Minibinder designs against RecF

Target: DNA replication and repair protein RecF from Trichlorobacter lovleyi.

Target sequence: MFLKQVWLEQYRNIQKACIQPARHLTVLYGRNGQGKTNFLESLYLLGNARPFRAAKVPDLISHGSRSAAVRGLVLAAGVESTIVLHVENSTRRVTIDDKAVHRAADLHGKLAVVVFSPDDTAMVKLGPETRRRYLDRSLYASDAAFLSDYHTYYRILKQRNALLKTNQQAGLDLWTEQLATAGIRLMQHRQHYTSRLNQLLQQKYQQIAGEQEKVSVVYQPDVICTAEENGTELLLNVFRNQHEQDLRYKSTGRGPHRDDLLFSIGDRPLKSFGSQGQQRSFVLALKMAELDHLQETFGEMPLLLLDDIASELDRERMTNLLSYVRQREVQVLITTTDVTPFLPVLQQDSKLFRVEEGRLTYEGNGTP

Starting binder sequence: DDDDYDFYSEDEALDYIAENGYDLALELHVKGKDKELKKYLKEVAKKDKKELKKIHKALNFFFGWFMSFDELMKEIE

Modelled complex:
Amino acid sequence: MFLKQVWLEQYRNIQKACIQPARHLTVLYGRNGQGKTNFLESLYLLGNARPFRAAKVPDLISHGSRSAAVRGLVLAAGVESTIVLHVENSTRRVTIDDKAVHRAADLHGKLAVVVFSPDDTAMVKLGPETRRRYLDRSLYASDAAFLSDYHTYYRILKQRNALLKTNQQAGLDLWTEQLATAGIRLMQHRQHYTSRLNQLLQQKYQQIAGEQEKVSVVYQPDVICTAEENGTELLLNVFRNQHEQDLRYKSTGRGPHRDDLLFSIGDRPLKSFGSQGQQRSFVLALKMAELDHLQETFGEMPLLLLDDIASELDRERMTNLLSYVRQREVQVLITTTDVTPFLPVLQQDSKLFRVEEGRLTYEGNGTP
Amino acid sequence: DDDDYDFYSEDEALDYIAENGYDLALELHVKGKDKELKKYLKEVAKKDKKELKKIHKALNFFFGWFMSFDELMKEIE
Repeated sequence: MFLKQVWLEQYRNIQKACIQPARHLTVLYGRNGQGKTNFLESLYLLGNARPFRAAKVPDLISHGSRSAAVRGLVLAAGVESTIVLHVENSTRRVTIDDKAVHRAADLHGKLAVVVFSPDDTAMVKLGPETRRRYLDRSLYASDAAFLSDYHTYYRILKQRNALLKTNQQAGLDLWTEQLATAGIRLMQHRQHYTSRLNQLLQQKYQQIAGEQEKVSVVYQPDVICTAEENGTELLLNVFRNQHEQDLRYKSTGRGPHRDDLLFSIGDRPLKSFGSQGQQRSFVLALKMAELDHLQETFGEMPLLLLDDIASELDRERMTNLLSYVRQREVQVLITTTDVTPFLPVLQQDSKLFRVEEGRLTYEGNGTP
Repeated sequence: DDDDYDFYSEDEALDYIAENGYDLALELHVKGKDKELKKYLKEVAKKDKKELKKIHKALNFFFGWFMSFDELMKEIE
């Protein structure tokens, strides 16, 4: 996939921009808070119709404006298409070649995007919710059918929780049965995808870290039932056995909404036994495994966004990463405060942009 | 007033849908039952256009239903 051109109007602090990213390497540099991450977010928004940062819909619009727009010219499978996302008030609208797109499934795969940011490494140390969110967003990017199963589970969960909050026991059993059925589908998606990431992870870690450490990612369900033919019945029994606790606490205490991922290095938990450098290399390796999986899914290499990557990696790991993405002919956009680590890897087909107060200024390819 | 709220997360939107009885709209949408959804929303609009606006806002950002409210009104006519 190749993002040939992008236009922004009134997007966060970027009032107006028209940018032609390089085919392979585009570097955006400037001080923190100048708009670098906002620009990357707009590219993620084109592919996913949602930001990669937590935000309310109005937060995407420039102060003093009523609407924002992001437009991208995308080449995929030899076909050019124009994706436009409009944001107004608390709503958004998407078109492809001037035709309305009413469903996220119809946008899926038009521009596949993987993002790595400093916040991604934090999931190693934070609670299970952060790792679950990573897994589900990563799954959604590769599997449009997952979105329906994800929303079905969480819709049913919230209905059951609403009955628990009001101590309404009539109909509770029916919602509990639906929760188990939807829960098994969600868990099967997570198990299958995590197994695929784990198959790819070891090689990616070795390539990025330059080390032979054994690494793994394992799906850690709250309820162990997906490997069994009667998994739905097992999950349902767990929900029923929690009935009185769920009523007391006014929420559903067990199930897929409490699942986790186990990250390991040397057969030990990465959180406790991995250095900061090993944790960063692990998460990068996961992101590179996502790239491969998306390429397998769509038949084309995704766009790679690297937000503030120089602050996260030492020189050796940065060199390994940049060499890896160049060999794979990935379209990469990088943000940084310091351009110096990237000067040796800029080529004639690279592009360098300065970002200042929401303005992006082209500065050539950065070569002498 | 209360009609002009925004959601920070999908979790907030799900809570709102459950608390206000909008579950049928979300179910029909996620299952891709567009004919049934339009029929249901047409009946909602006949009773109270304000309720239709609340349903639209709840589904738009986090559940992949892309359109303005004005576009929705045209679709259910």

All structures and binding outcomes here are computed predictions, not measurements.

Design 1. Lys57 to Arg, in binder helix 4. The lysine only grazes target Ser90. Compared with the starting design, the predicted binding outcome is a large gain. The arginine only grazes target Asn89. Elsewhere, binder Glu19 gains a salt bridge to target Lys165, binder Lys31 no longer sits near the like-charged target Arg155, and binder Asp6 leaves target Lys56 and Pro58. Better charge pairing may contribute, since the arginine's own contact explains little. Arg57 is carried forward.

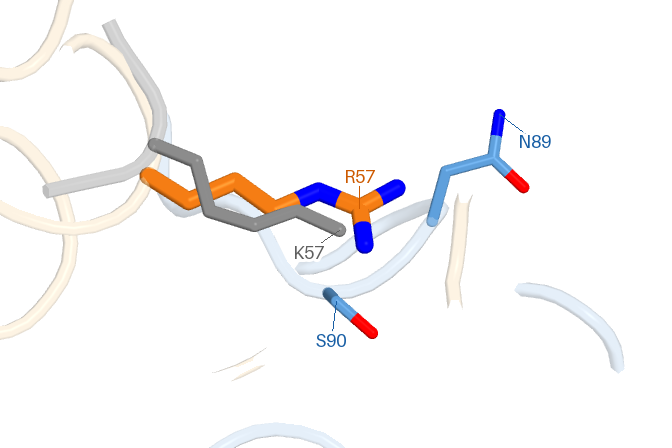
Lys57 to Arg near target Asn89 and Ser90, with the old side chain gray, the new one orange and target residues blue. The close-ups each come from a single predicted structure, whose polar contacts are dashed; some don't hold up in repeat predictions, and the text doesn't count them.

Design 2. Gly32 to Asp, in the loop after binder helix 2. The glycine makes marginal contact with target Arg103. Assessed against the target, this variant shows essentially no change in predicted affinity from the best design so far. The aspartate rests against Arg103 and forms a salt bridge. Binder Asp34 already pairs with that arginine, so a second acid may add little. Gly32 stays.

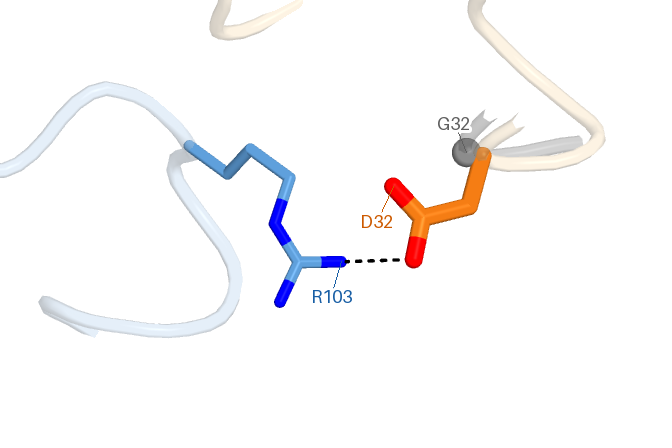
Gly32 to Asp, with target Arg103.

Design 3. Asn60 to His, in binder helix 4. The asparagine lies against target Thr91 and makes backbone-mediated hydrogen bonds with target Arg92. The variant's modelled affinity probably stays level with the best design so far. Histidine keeps these interactions and adds packing against Arg92, while binder His56 loses contact with Thr91. The exchange appears roughly even, and Asn60 stays.

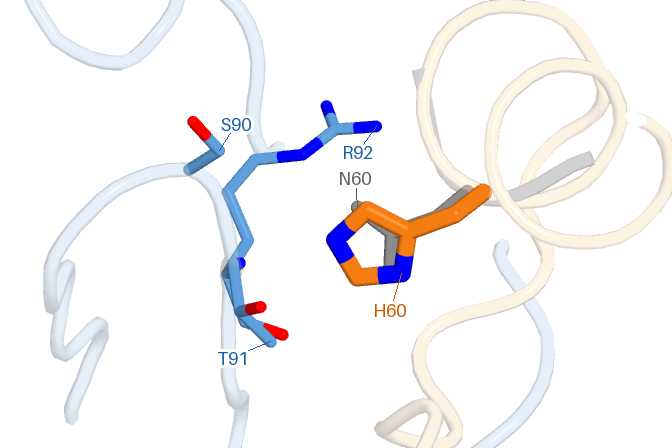
Asn60 to His, with target Ser90, Thr91 and Arg92.

Design 4. Glu27 to Asp, in binder helix 2. The glutamate sits against target Arg155. In the prediction, this change neither helps nor hurts binding. The shorter acid keeps the contact and adds a salt bridge to Arg155. That bridge may be redundant, because binder Asp23 already pairs with the same arginine. Glu27 stays.

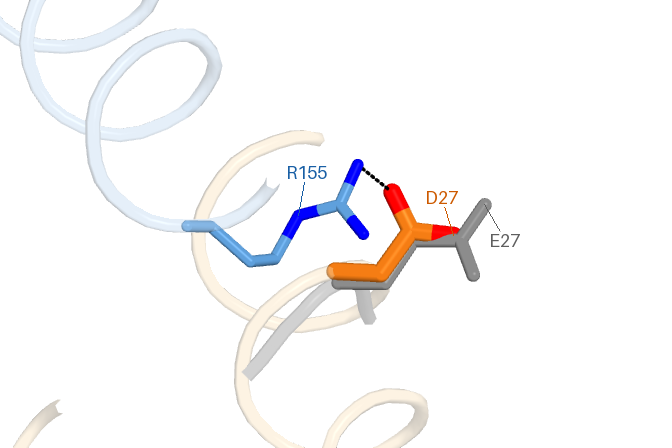
Glu27 to Asp, with target Arg155.

Design 5. Ile17 to Phe, in binder helix 1. The isoleucine just brushes target Gln159. Predicted verdict: an improved binder over the best design so far. Phenylalanine also just brushes Gln159, and a salt bridge appears between binder Glu10 and target Arg50. The larger ring might adjust how helix 1 sits, but its direct contacts do not explain the gain. Phe17 is carried forward with Arg57.

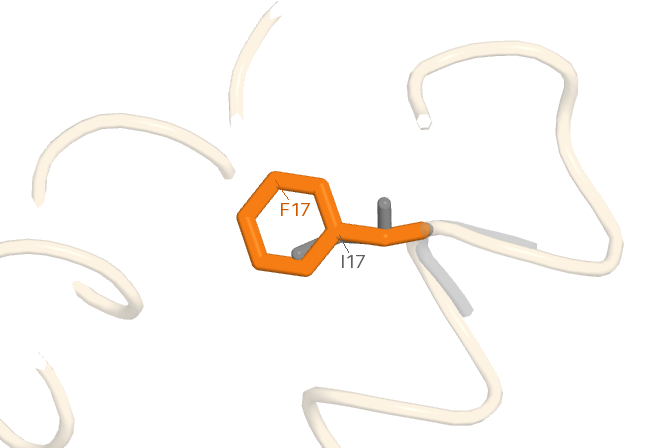
Ile17 to Phe, with no target residue close enough to be drawn.

Design 6. Phe61 to Met, in binder helix 4. The phenylalanine contacts target Val57, and its backbone hydrogen-bonds to target Arg92. Against the best design so far, the computed binding outcome is a wash. Methionine keeps the hydrogen bond but loses the Val57 contact, and the bridge from binder Glu10 to target Arg50 disappears. Neither lost contact seems essential, which also cautions against crediting that bridge for the gain in design 5. Phe61 stays.

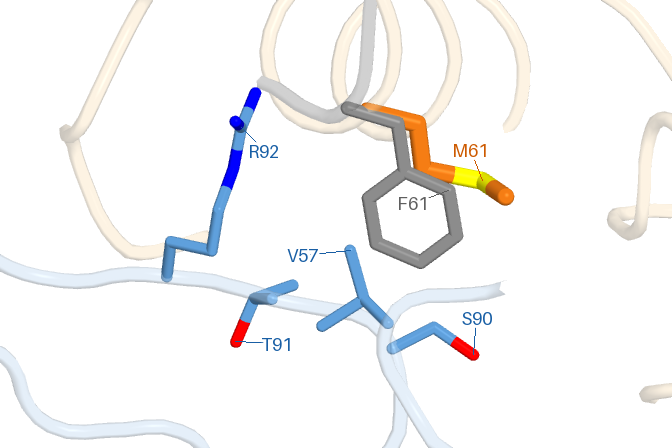
Phe61 to Met, with target Val57, Ser90, Thr91 and Arg92.

Design 7. Phe61 to Tyr adds a hydroxyl to the same binder residue, which touches target Val57 and Arg92. Modelled against the target, the variant has about the same affinity as the best design so far. Tyrosine preserves both the packing and the backbone hydrogen bond. All three residues seen here keep that bond, which may explain the position's tolerance. Phe61 again stays.

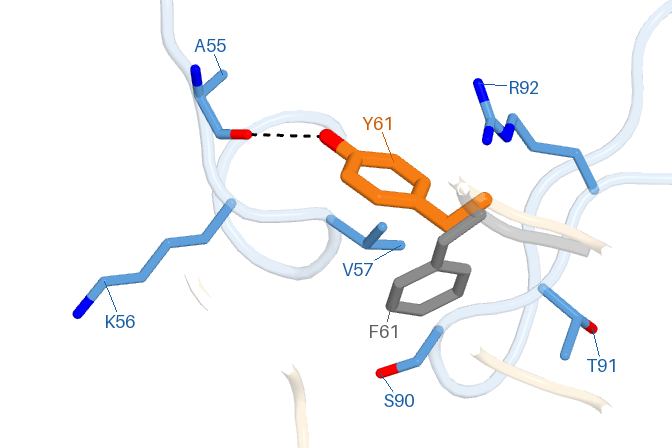
Phe61 to Tyr, with target residues including Lys56, Val57 and Arg92.

Design 8. Asp23 to Val, in binder helix 2. The aspartate lies against target Arg155 and Gln159, making a salt bridge to the first and a hydrogen bond to the second. Predicted affinity sinks far below that of the best design so far. Valine retains only the packing against Arg155, and binder Leu14 loses contact with target Tyr154. A nonpolar side chain cannot replace either polar interaction, which is the likely cost. Asp23 stays.

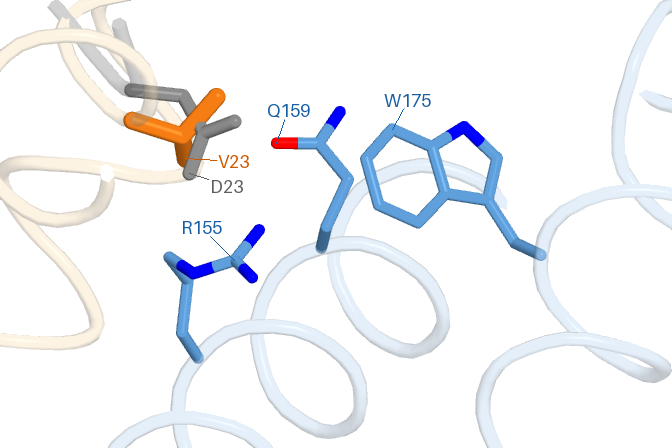
Asp23 to Val, with target Arg155, Gln159 and Trp175.

Design 9. Asp4 to Lys, in the binder's N-terminal loop. The aspartate has no persistent contact with the target. Evaluated computationally, the charge reversal neither helps nor hurts binding. Lysine finds no lasting partner either, so the position probably lies outside the working interface. Asp4 stays.

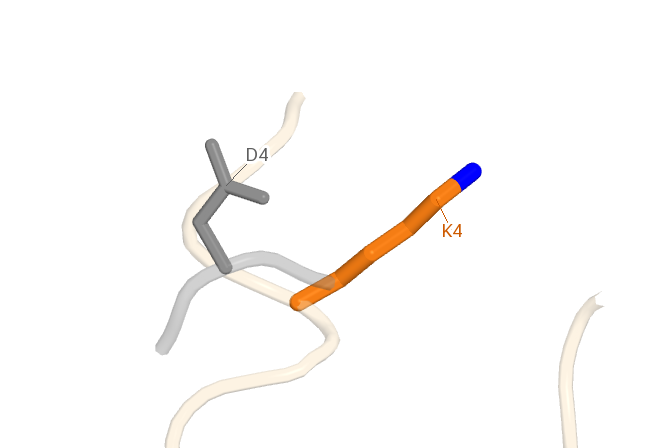
Asp4 to Lys, with the old binder laid onto the new pose and no target residue close enough to be drawn.

Design 10. Phe62 to Leu, at the end of binder helix 4. The phenylalanine's backbone hydrogen-bonds to target Arg50. Predicted verdict: an impaired binder relative to the best design so far. Leucine loses that bond and only skims target Arg92 and His151. Contacts shift along the following binder loop: Phe63 meets target Arg50 and takes over Gly64's backbone bond to target Ala104. Binder Trp65 gains a backbone bond to target His102, while binder Phe66 stops packing against that histidine. The ring at position 62 may help hold this stretch in register. Phe62 stays.

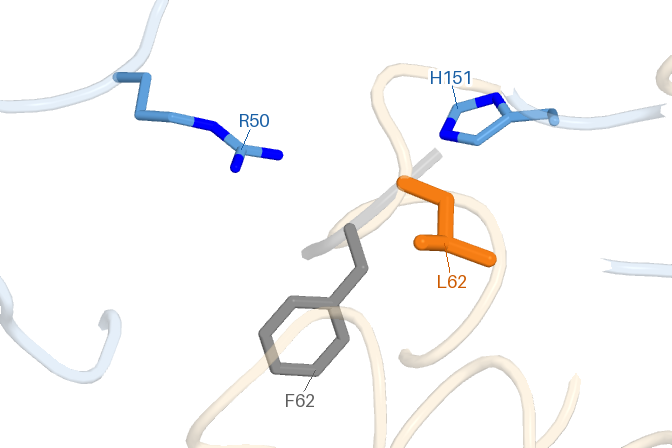
Phe62 to Leu, with target Arg50 and His151.

Design 11. Phe62 to Asp puts an acid at the same binder position, whose backbone bonds to target Arg50. Compared with the best design so far, the expected binding outcome is a loss. Aspartate also gives up the bond and makes only glancing contact with target Arg92 and His151. Binder Glu10 loses its bridge to Arg50 too. Since a hydrophobic and an acidic replacement both fall short, the ring's size or shape probably matters for placing the backbone. Phe62 is retained.

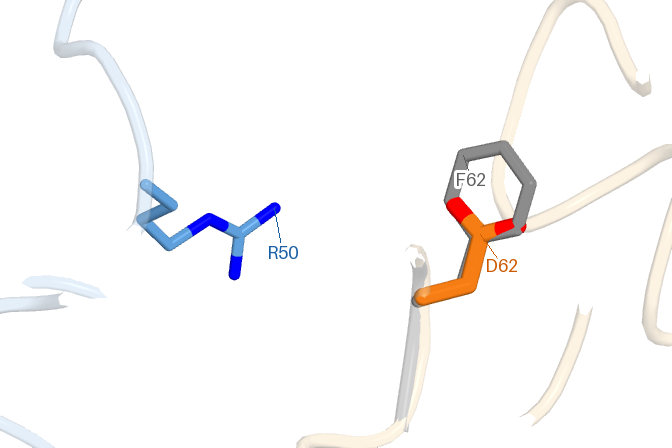
Phe62 to Asp, with target Arg50.

Design 12. Gly64 to Val, in the loop after binder helix 4. The glycine makes a backbone-to-backbone hydrogen bond with target Ala104. Assessed against the target, the variant shows a large loss in predicted affinity. Valine keeps the bond and reaches target Leu147. Binder Phe62 now contacts target His151, and binder Phe63 contacts target Arg50 and Arg92. However, binder Glu10 and Glu19 lose their salt bridges, and binder Phe61 leaves target Val57. A branched side chain may distort this loop and shift the wider interface. Gly64 stays.

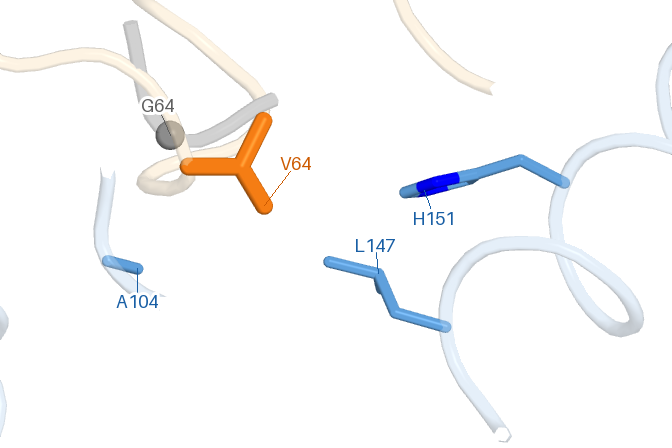
Gly64 to Val, with target Ala104, Leu147 and His151.

Design 13. His29 to Phe, in binder helix 2. The histidine's backbone hydrogen-bonds to target Arg103. Computed affinity probably remains level with the best design so far. Phenylalanine keeps the bond and adds packing against Arg103. The useful interaction seems to be the backbone one, which either residue supplies. His29 stays.

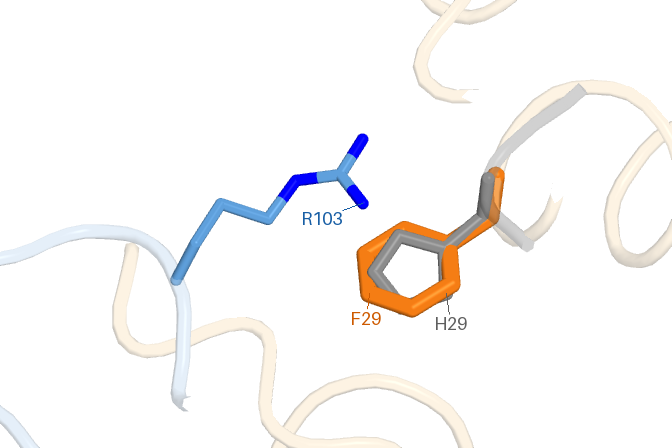
His29 to Phe, with target Arg103.

Design 14. Val30 to Tyr, in binder helix 2. The valine nestles against target Ser148 and His151, and its backbone hydrogen-bonds to Ser148. In the prediction, this change hurts binding severely. Tyrosine contacts target Leu147 and His151 and hydrogen-bonds to the latter, but both Ser148 interactions vanish, and binder Leu14 separates from target Tyr154. The ring is probably too bulky to let the binder's helices sit as before. Val30 stays.

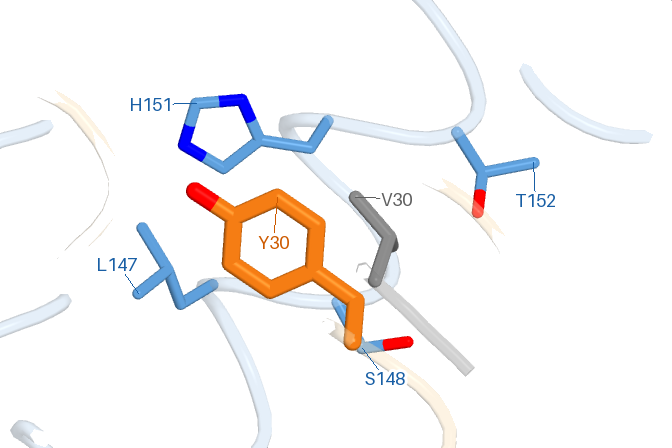
Val30 to Tyr, with target Leu147, Ser148, His151 and Thr152.

The best design overall combines Lys57 to Arg with Ile17 to Phe. It is predicted to bind far better than the starting design, and its interface is modelled with confidence.

Final binder sequence: DDDDYDFYSEDEALDYFAENGYDLALELHVKGKDKELKKYLKEVAKKDKKELKKIHRALNFFFGWFMSFDELMKEIE

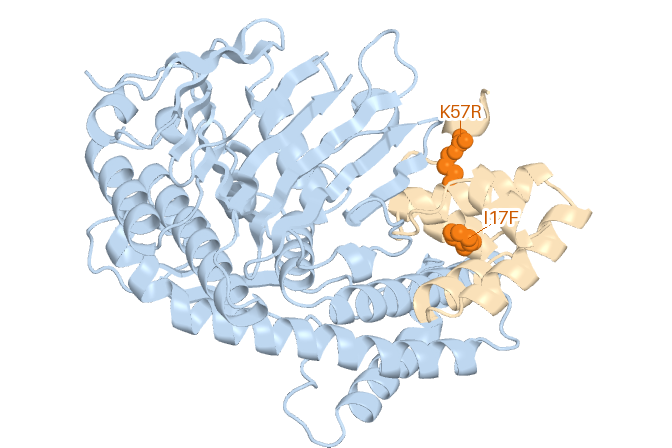
The final complex, with the target pale blue, the binder pale orange and the side chains that differ from the start as orange spheres.

The predictions favor acidic binder residues along the target's basic helix: Asp11 and Asp15 facing target Lys158, Glu19 facing target Lys165, and Asp23 facing target Arg155 and Gln159. Of these, only Asp23 is tested directly. They also favor Arg at binder position 57 and Phe at 17, apparently through indirect effects, although Arg57 rests against target Ser90 in the final model.

Elsewhere on the binder, the predictions favor compact Val at 30, Phe at 62 and Gly at 64, each a site of backbone hydrogen bonding to the target. Binder Phe66 packs broadly against target residues including Val94, Val101 and Leu107, and binder Leu14 lies against target Tyr154, though neither is varied. Binder positions 4, 27, 29, 32, 60 and 61 tolerate the replacements tried, and extra salt bridges to already paired arginines bring no clear predicted benefit. The changes to avoid are a nonpolar residue at 23, a bulky ring at 30, loss of the ring at 62 and a branched side chain at 64.